Interviewer: The target is a Xanthomonas antitoxin of the VbhA family, with the sequence: MNANALHAANSAADDRLPAPKTEDELRERIGELESSIAAGEWEGVTYTPAMRDVLKRYALGEIGWSQLGKEIAAGD

The starting antibody Fv, numbered sequentially along each chain, is: VH: EVQLQQSGAELVRAGSSVKMSCKASGYTFTKYEMNWVKQRPGQGLEWIGYINPGNGNTKYNEKFKGKTTLTVDKSSSTAYMQLRSLTSEDSAVYFCARPLSWILDGVLRYWGQGTTLTVSS VL: DISMTQGTSSLSARLGDRVTISCRASQDITNELNWYQQKPDGTVSLLIYYADILRSGVPSRFSGSGSGTDYSLTISTLEQEDIATYFCQQDYSTPWTFGGGTKLEIK

Predicted starting complex, target first:
């Protein structure tokens, strides 16, 4: 990994999903999130309206996976 | 298939209270908030609020706080809305509605048939 | 609260016409805009969500577009069954709010 790639990954990487175009795309994303919750990947997280909004923004492509992880960890 | 069956039309006196119901079937009742929406004759739709059937937590549109109480009975998969101190402004059709998903909780996919409330003096 | 404005409360069109219904939000709602159809019998149905995602089972003649504050619902070829009132609604933040509705009539 060169220095430019590392800096891009740490500071400017856009890991957002594309804006969803179809119901099937969005349903699949939501199903994956629900499966992660059911599998206990986010055990201990309190699902407040604010946390649900974070999950919604991820599924809609408004924030990326890295930002989702930060907000879940911080927003408990 | 998801169904929301609402209680029948109500004719009540001003100053009294009324409680209407929304019986849910075809899905896990505690997984999704139940929303309530008001429609006055010839007018648009107003969101009243929702209740989380799993824990009883509510969110109200401030316009309806003090007027409205939302409750659930988990054993019968039924949501209730009580309106107090009725006036003619409360005459409307009231809908219950369930979101598309618990994450997209403002996308109201499934609607009951509506309950007509008429408040007389 | 986010107010939703549908500038036209009533619209008449002929069968086969292309019909467009407008909706404006009082702030950027990042495409969190839904469209509902209310038939004359009072039945309410979701048509479109997230500005342009068609709900499963809705005819392909319906489409949504827009971004930011300005959104539209289009019926490409008006059919008799499309006689209804159409409401936009934002789900960007609570309270969820609806436009005043556009009643569509066939002349």
């Amino acid at each position: 990994m060169n220095a430019n790639a590392l800096h891009a990954a740490n500071s400017a990487a856009d890991d957002r999903l594309p804006a969803p175009k179809t119901e099937d795309e969005l349903r699949e994303r939501i199903g994956e999130l629900e499966s992660s919750i059911a599998a206990g990947e986010w055990e201990g997280v309190t699902y407040t309206p604010a946390m649900r909004d974070v999950l919604k923004r991820y599924a809609l492509g408004e924030i990326g996976w890295s930002q989702l992880g930060k907000e879940i960890a911080a927003g408990d | 298939e998801v169904q929301l069956q609402q209680s029948g039309a109500e004719l009540v006196r001003a100053g009294s209270s009324v409680k209407m119901s929304c019986k849910a079937s075809g899905y896990t009742f505690t997984k999704y908030e139940m929303n309530w929406v008001k429609q006055r004759p010839g007018q648009g739709l107003e969101w009243i609020g929702y209740i989380n059937p799993g824990n009883g937590n509510t969110k109200y549109n401030e316009k309806f706080k003090g007027k409205t109480t939302l409750t659930v009975d988990k054993s019968s998969s039924t949501a209730y809305m009580q309106l107090r101190s009725l006036t003619s402004e409360d005459s409307a059709v009231y809908f219950c509605a369930r979101p598309l998903s618990w994450i997209l909780d403002g996308v109201l996919r499934y609607w009951g048939q509506g309950t007509t409330l008429t408040v007389s003096s | 609260d986010i107010s939703m404005t549908q500038g036209t409360s009533s619209l008449s069109a002929r069968l086969g016409d292309r019909v467009t219904i407008s909706c404006r939000a009082s702030q950027d709602i990042t495409n969190e805009l839904n469209w509902y159809q209310q038939k004359p019998d009072g039945t309410v149905s979701l048509l479109i969500y997230y500005a342009d995602i068609l709900r499963s089972g809705v005819p392909s003649r319906f489409s949504g577009s827009g971004s930011g504050t300005d959104y539209s619902l289009t019926i490409s070829t008006l059919e008799q069954e499309d006689i209804a009132t159409y409401f936009c609604q934002q789900d960007y933040s609570t309270p969820w709010t609806f436009g005043g509705g556009t009643k569509l009539e066939i002349k």

Designer: Every structure and binding effect here is predicted by computation rather than measured.

Interviewer: With H: and L: marking the antibody's heavy and light chains, and target residues unprefixed, what does L:p.Tyr50Ile do?

Designer: It ranks about level with the starting design, which remains the baseline. In CDR-L2, the tyrosine rests against the target's Pro20 and Leu60, while isoleucine keeps Leu60 and trades Pro20 for Leu26. Elsewhere, new polar contacts reach Arg52 and Arg57, but H:Trp102 loses its hydrogen bond to Glu34, so gains and losses may cancel.

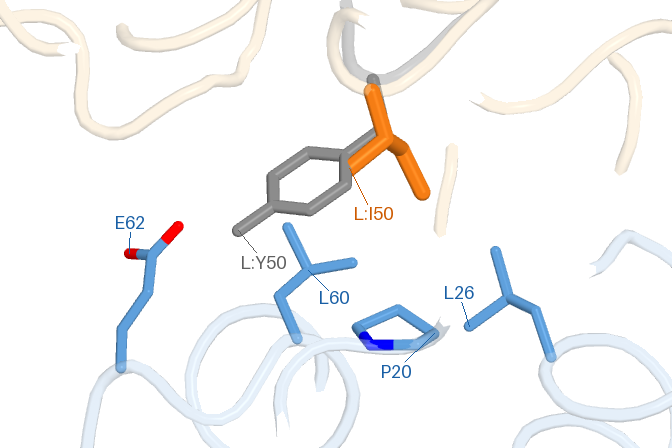
L:p.Tyr50Ile is shown with the old side chain in gray, the new one in orange, and target residues Pro20, Leu26, Leu60 and Glu62 in blue. The close-ups each come from a single predicted structure, whose polar contacts are dashed; only those that persist from model to model count as bonds in the text.

Interviewer: What about the adjacent framework replacement, L:p.Tyr49Gly?

Designer: It is expected to enhance affinity, and it becomes the baseline. Glycine gives up the tyrosine's packing and hydrogen bond with the target's Glu23. However, H:Leu100 and H:Arg109 now lie against that glutamate, with the arginine forming a salt bridge. Removing the ring may make room for this charge pair.

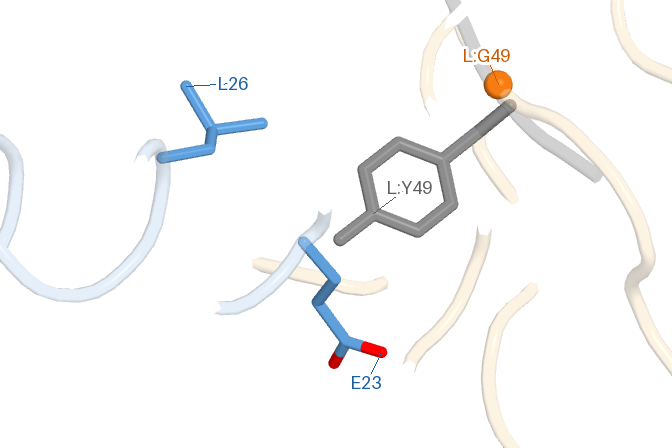
L:p.Tyr49Gly is shown beside target residues Glu23 and Leu26.

Interviewer: How do L:p.Ile53Asp and L:p.Leu54Gln fare together?

Designer: The variant ranks far worse. In the baseline's CDR-L2, L:Ile53 covers Pro20, Lys21 and Thr22, while L:Leu54 makes backbone hydrogen bonds with Lys21 and Glu23. The variant cannot be placed reliably on the target, so its contacts are unknown. Putting a charge in a packing position is a plausible cost, but either replacement could be responsible.

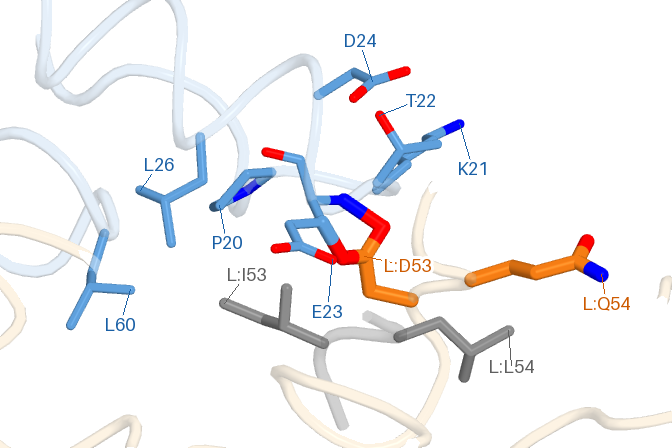
L:p.Ile53Asp and L:p.Leu54Gln appear with target residues Pro20 through Asp24, Leu26 and Leu60.

Interviewer: And H:p.Asp105Met with the reversion L:p.Gly49Tyr?

Designer: That pair is computed to be favorable, and both are carried forward. H:Asp105, in CDR-H3, pairs with Arg52 in the starting design but has no stable partner in the baseline. Methionine lays its flexible, nonpolar chain against Pro49 and Arg52. The restored tyrosine hydrogen-bonds to Glu23 and contacts Leu26, while the H:Arg109 salt bridge disappears and H:Leu104 regains Ile30. Added packing may explain the gain, though neither replacement is tested alone here.

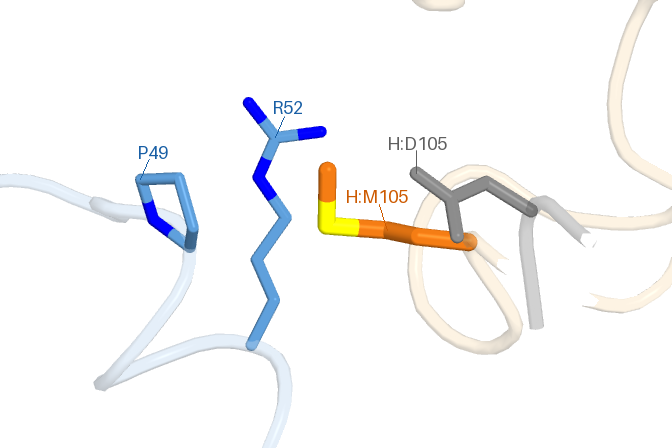
H:p.Asp105Met is drawn with target residues Pro49 and Arg52.

Interviewer: What happens with H:p.Ile103Leu and L:p.Ile53Leu?

Designer: They are expected to hurt, so both isoleucines stay. H:Leu103 keeps Ile30 and Leu55 but exchanges Lys56 for Arg52, and its neighbor H:Leu104 loses Leu26. L:Leu53 shifts from Glu23 toward Lys21. Since size and hydrophobicity hardly change, side-chain shape probably matters at one or both sites.

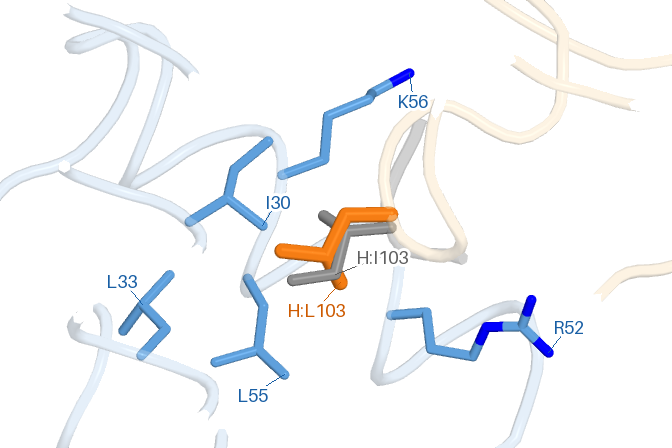
H:p.Ile103Leu is shown among target residues Ile30, Leu33, Arg52, Leu55 and Lys56.

Interviewer: How about H:p.Leu100Ile with L:p.Tyr49Phe?

Designer: The ranking is essentially unchanged, and neither is kept. Phenylalanine preserves the ring's packing against Glu23 and Leu26 but lacks the hydrogen bond. H:Ile100 meets Glu23 more fully than leucine does, while contacts with Ile30 and Pro20 lapse elsewhere. The tyrosine hydroxyl looks dispensable, at least in this combination.

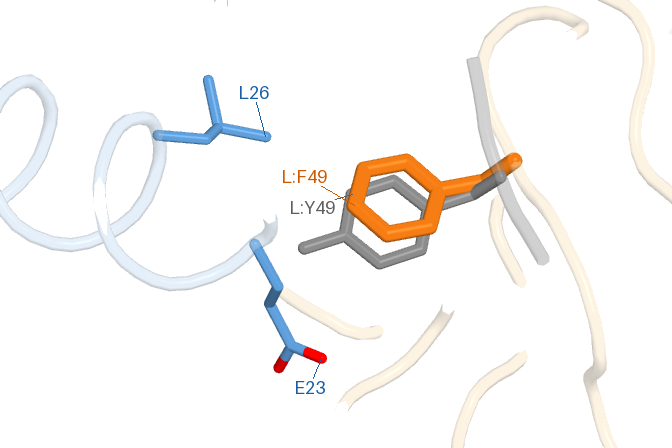
L:p.Tyr49Phe appears next to target residues Glu23 and Leu26.

Interviewer: What comes of L:p.Glu32Val plus L:p.Arg55Pro?

Designer: This variant is computed to be unfavorable and is dropped. L:Glu32, in CDR-L1, forms a salt bridge with Lys56 and leans on Leu60, whereas valine scarcely reaches either. Lys56 pairs with L:Asp91 instead. Position L:55 only grazes Glu23 before and after. The cost could come from the lost contacts or from proline constraining CDR-L2.

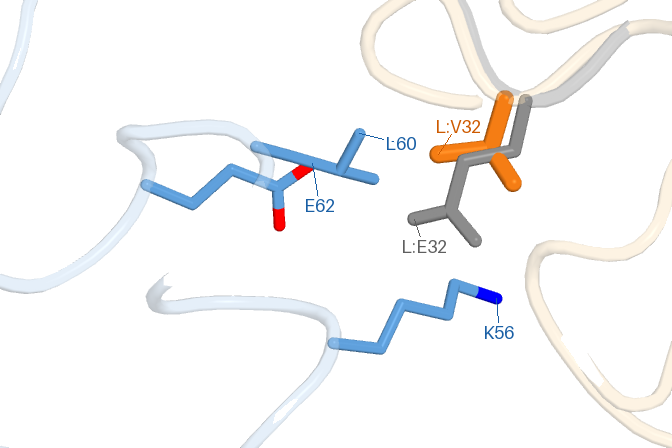
L:p.Glu32Val is drawn with target residues Lys56, Leu60 and Glu62.

Interviewer: And H:p.Ile103Thr on its own?

Designer: It is expected to reduce affinity sharply, so isoleucine stays. The smaller, polar threonine keeps Ile30 and Lys56 but loses Leu55. It hydrogen-bonds to Glu34, while H:Trp102 loses its own bond to that residue and H:Met105 leaves Pro49. The new polar contacts apparently cannot make up for poorer coverage of this hydrophobic patch on the target's helices.

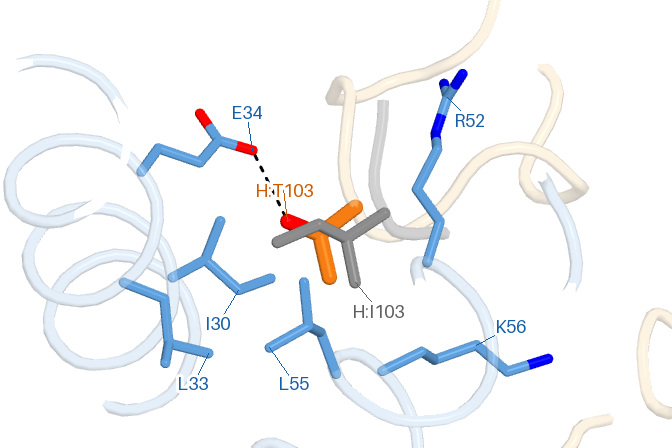
H:p.Ile103Thr is shown among target residues including Ile30, Glu34, Leu55 and Lys56.

Interviewer: What if L:p.Tyr49Phe is paired with L:p.Tyr50Arg?

Designer: That ranks far worse than the baseline. Phenylalanine again loses the Glu23 hydrogen bond. Arginine keeps Leu60 and gains a salt bridge with Glu62, but leaves Pro20, and the backbone hydrogen bond between L:Asp91 and Lys56 also goes. Because phenylalanine is tolerated in the earlier pairing, suspicion falls on arginine or on the combination.

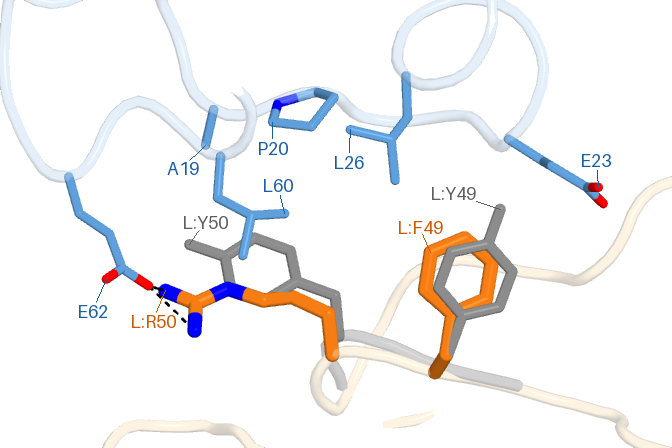
L:p.Tyr50Arg and L:p.Tyr49Phe appear with target residues including Pro20, Glu23, Leu26, Leu60 and Glu62.

Interviewer: What is the effect of H:p.Leu104Ile?

Designer: It is computed to be roughly neutral, and leucine is retained. Either side chain sits against Leu26, Ile30 and Lys56. Some surrounding packing is lost, including that of H:Ile103 with Ile30, but this CDR-H3 position seems to accept both hydrophobic shapes.

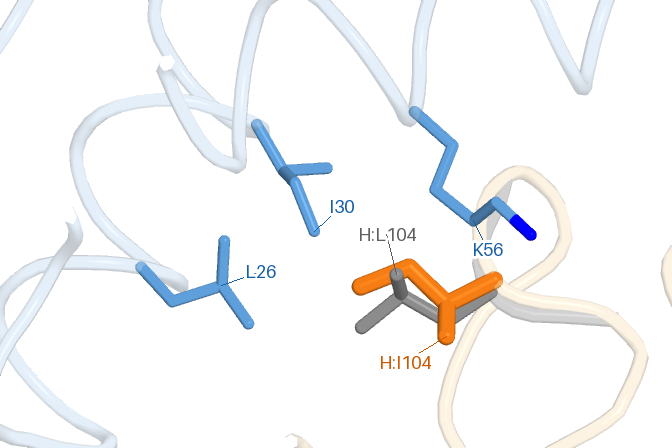
H:p.Leu104Ile is drawn beside target residues Leu26, Ile30 and Lys56.

Interviewer: How do L:p.Tyr49Trp and L:p.Arg55Leu do?

Designer: They are expected to hurt considerably and are discarded. Tryptophan still meets Glu23 and Leu26, without the hydrogen bond, and position L:55 stays at the fringe of Glu23. Nearby, H:Leu104 trades Ile30 for Leu60, and L:Ile53 trades Glu23 for Lys21. The larger ring may disturb its neighbors, but the contacts do not clearly explain so large a drop.

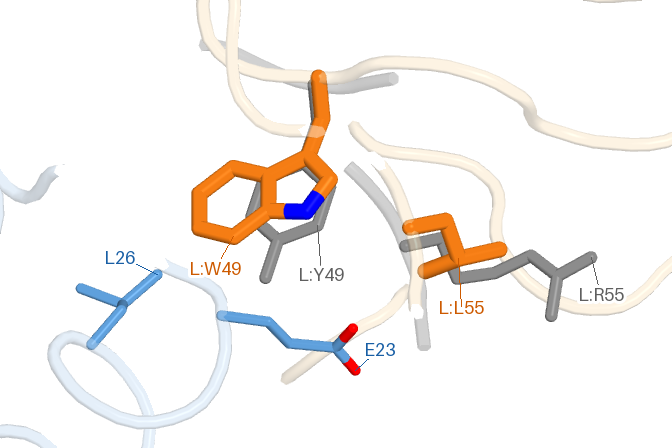
L:p.Tyr49Trp and L:p.Arg55Leu are shown with target residues Glu23 and Leu26.

Interviewer: And H:p.Met105Trp?

Designer: It is computed to be strongly unfavorable, so methionine remains. Tryptophan keeps Arg52 and reaches Asp53 and Lys56, but abandons Pro49. A bulky, rigid ring among these charged residues presumably fits less well than a slender chain lying against the proline.

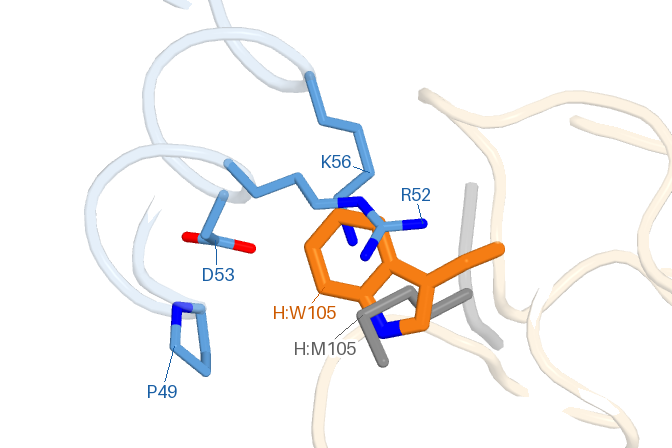
H:p.Met105Trp appears with target residues Pro49, Arg52, Asp53 and Lys56.

Interviewer: What about H:p.Leu100Val together with L:p.Ser56Tyr?

Designer: Little change in affinity is expected, and the baseline stands. Valine, like leucine, only brushes Glu23. Position L:56 in CDR-L2 bonds to Glu23 through its backbone, which tyrosine does just as serine does, and the ring finds no additional partner.

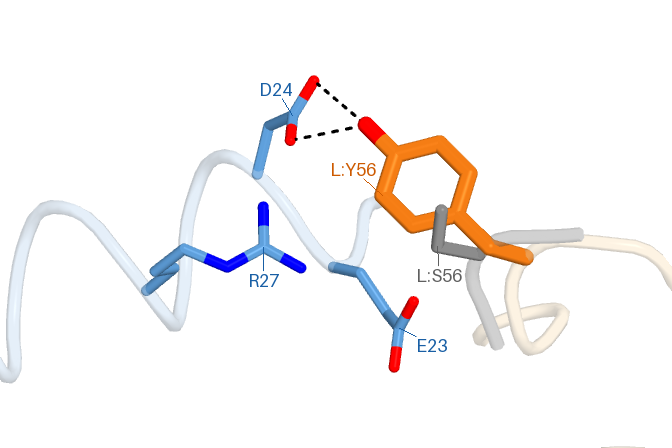
L:p.Ser56Tyr is drawn near target residues Glu23, Asp24 and Arg27.

Interviewer: Where does L:p.Tyr49Leu with L:p.Arg55Tyr land?

Designer: It ranks alongside the baseline and is not adopted. L:Leu49 loses Glu23 and hardly reaches Leu26, but L:Tyr55 now rests against Glu23, so one ring may stand in for the other. Meanwhile, H:Ile103 gains Leu33 and H:Trp102 loses its hydrogen bond to Glu34.

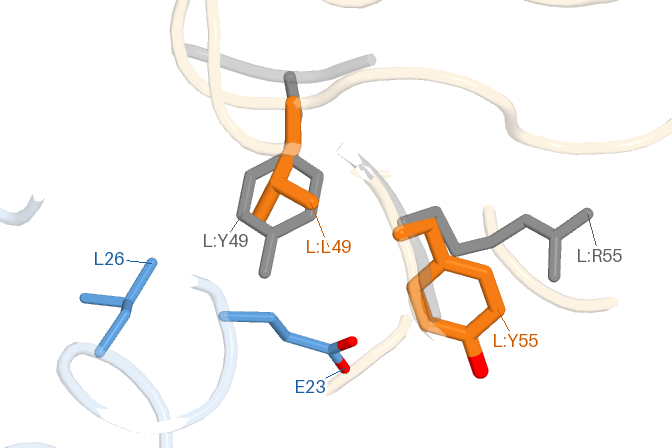
L:p.Tyr49Leu and L:p.Arg55Tyr appear beside target residues Glu23 and Leu26.

Interviewer: What do H:p.Ser101Asp and L:p.Glu32His do?

Designer: Together they are expected to help, and they form the new baseline. L:Glu32 pairs with Lys56 but also sits near the negatively charged Glu62. Histidine gives up the salt bridge, lies against both residues and hydrogen-bonds to Glu62, as L:Tyr50 now does too. In CDR-H3, H:Asp101 contacts Ile30 more fully than serine, though it brings a like charge near Glu34. Some packing with Pro20 and Leu26 is lost. Relieving repulsion at Glu62 is a plausible explanation, but the two replacements cannot be separated.

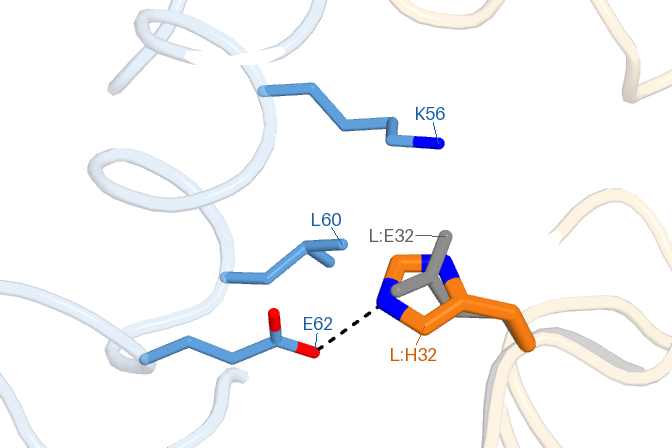
L:p.Glu32His is shown with target residues Lys56, Leu60 and Glu62.

Interviewer: How does H:p.Leu100Glu with L:p.Thr30Ser compare?

Designer: It is computed to make little difference, so neither is carried forward. Leucine only skims Glu23 and Arg27. Glutamate forms a salt bridge with Arg27 but also approaches Glu23, so attraction and repulsion may offset each other. In CDR-L1, both threonine and serine make only marginal contact with Glu62.

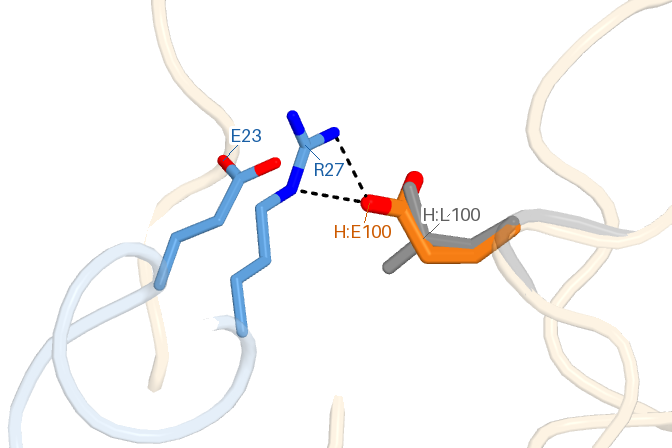
H:p.Leu100Glu is drawn with target residues Glu23 and Arg27.

Interviewer: And H:p.Glu33Val combined with L:p.Asn31Asp?

Designer: The pair is expected to reduce affinity greatly and is set aside. Valine removes the CDR-H1 salt bridge to Arg52, the antibody shifts on the target, and H:Trp102 loses its packing with Ile37 and Arg52. Position L:31 has no lasting target contact in either form, which makes the lost salt bridge the likelier cause.

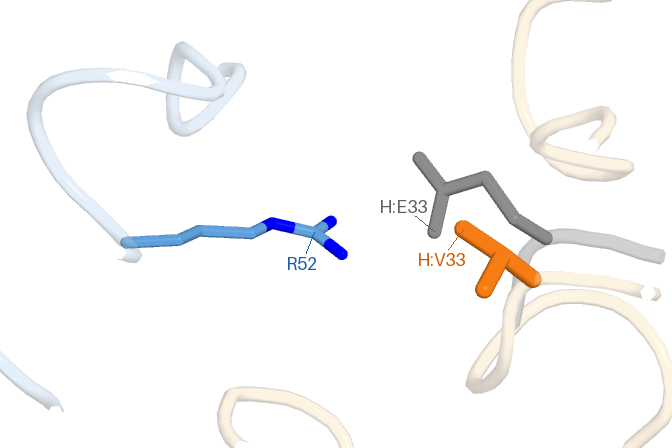
H:p.Glu33Val appears next to target residue Arg52.

Interviewer: What about L:p.Leu54Val and L:p.Tyr92Leu?

Designer: They rank about the same as the baseline, which is kept. Position L:54 is barely within reach of Glu23 either way, and neither residue at L:92, in CDR-L3, engages the target consistently. L:His32 loses its packing against Lys56 without an evident penalty.

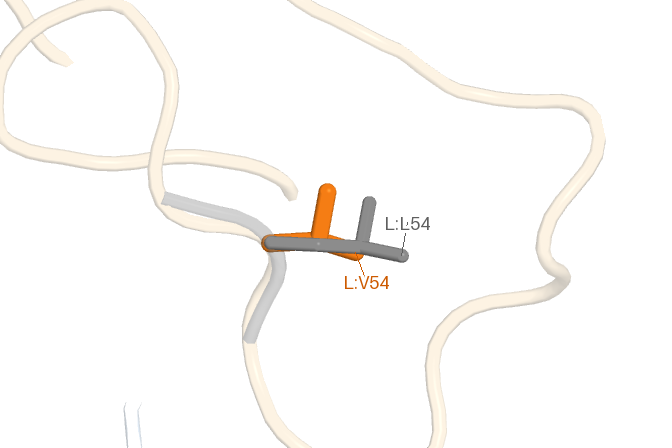
L:p.Leu54Val is shown with no target residue close enough to be drawn.

Interviewer: Which design is best overall?

Designer: The one carrying H:p.Ser101Asp, H:p.Asp105Met and L:p.Glu32His, with L:Tyr49 restored. It ranks far better than the start, and its interface is predicted with confidence. Its sequence is: VH: EVQLQQSGAELVRAGSSVKMSCKASGYTFTKYEMNWVKQRPGQGLEWIGYINPGNGNTKYNEKFKGKTTLTVDKSSSTAYMQLRSLTSEDSAVYFCARPLDWILMGVLRYWGQGTTLTVSS VL: DISMTQGTSSLSARLGDRVTISCRASQDITNHLNWYQQKPDGTVSLLIYYADILRSGVPSRFSGSGSGTDYSLTISTLEQEDIATYFCQQDYSTPWTFGGGTKLEIK

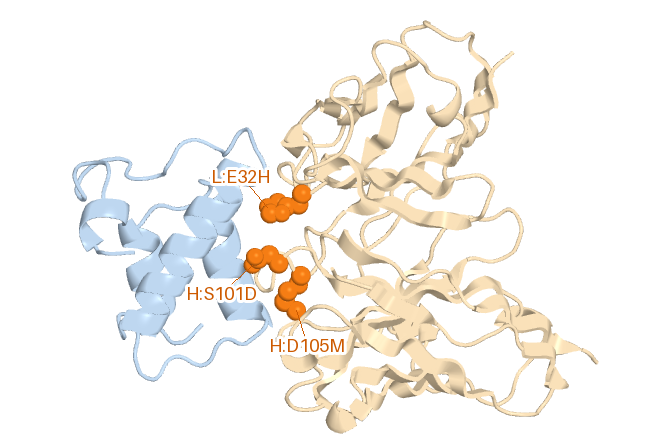
The final complex is shown with the target in pale blue, the antibody in pale orange, and side chains that differ from the start as orange spheres.

Interviewer: So what does this target want from a binder?

Designer: The predictions favor a hydrophobic CDR-H3 shaped to the target's helices. H:Trp102 spans Ile37, Tyr47, Arg52 and Leu55 and hydrogen-bonds to Glu34. Isoleucine suits H:103 against Ile30 and Leu55, either leucine or isoleucine serves at H:104, and flexible methionine suits H:105 beside Pro49.

Around that core, they favor matched polar partners: H:Glu33 for Arg52, and the hydrogen-bonding L:His32 and L:Tyr50 for Glu62. Glu23 is held by L:Tyr49, L:Ile53 and the backbone of L:Ser56, though smaller residues at L:49 are accepted when other side chains take over that contact. H:100 and the side chain at L:56 appear tolerant.

They argue most directly against threonine at H:103 and tryptophan at H:105. Paired replacements also warn, with less certainty, against removing the acid at H:33, placing a charge at L:50 or L:53, or enlarging L:49 to tryptophan. A new salt bridge or hydrogen bond is no guarantee of better predicted binding, so each should be weighed against the packing it displaces.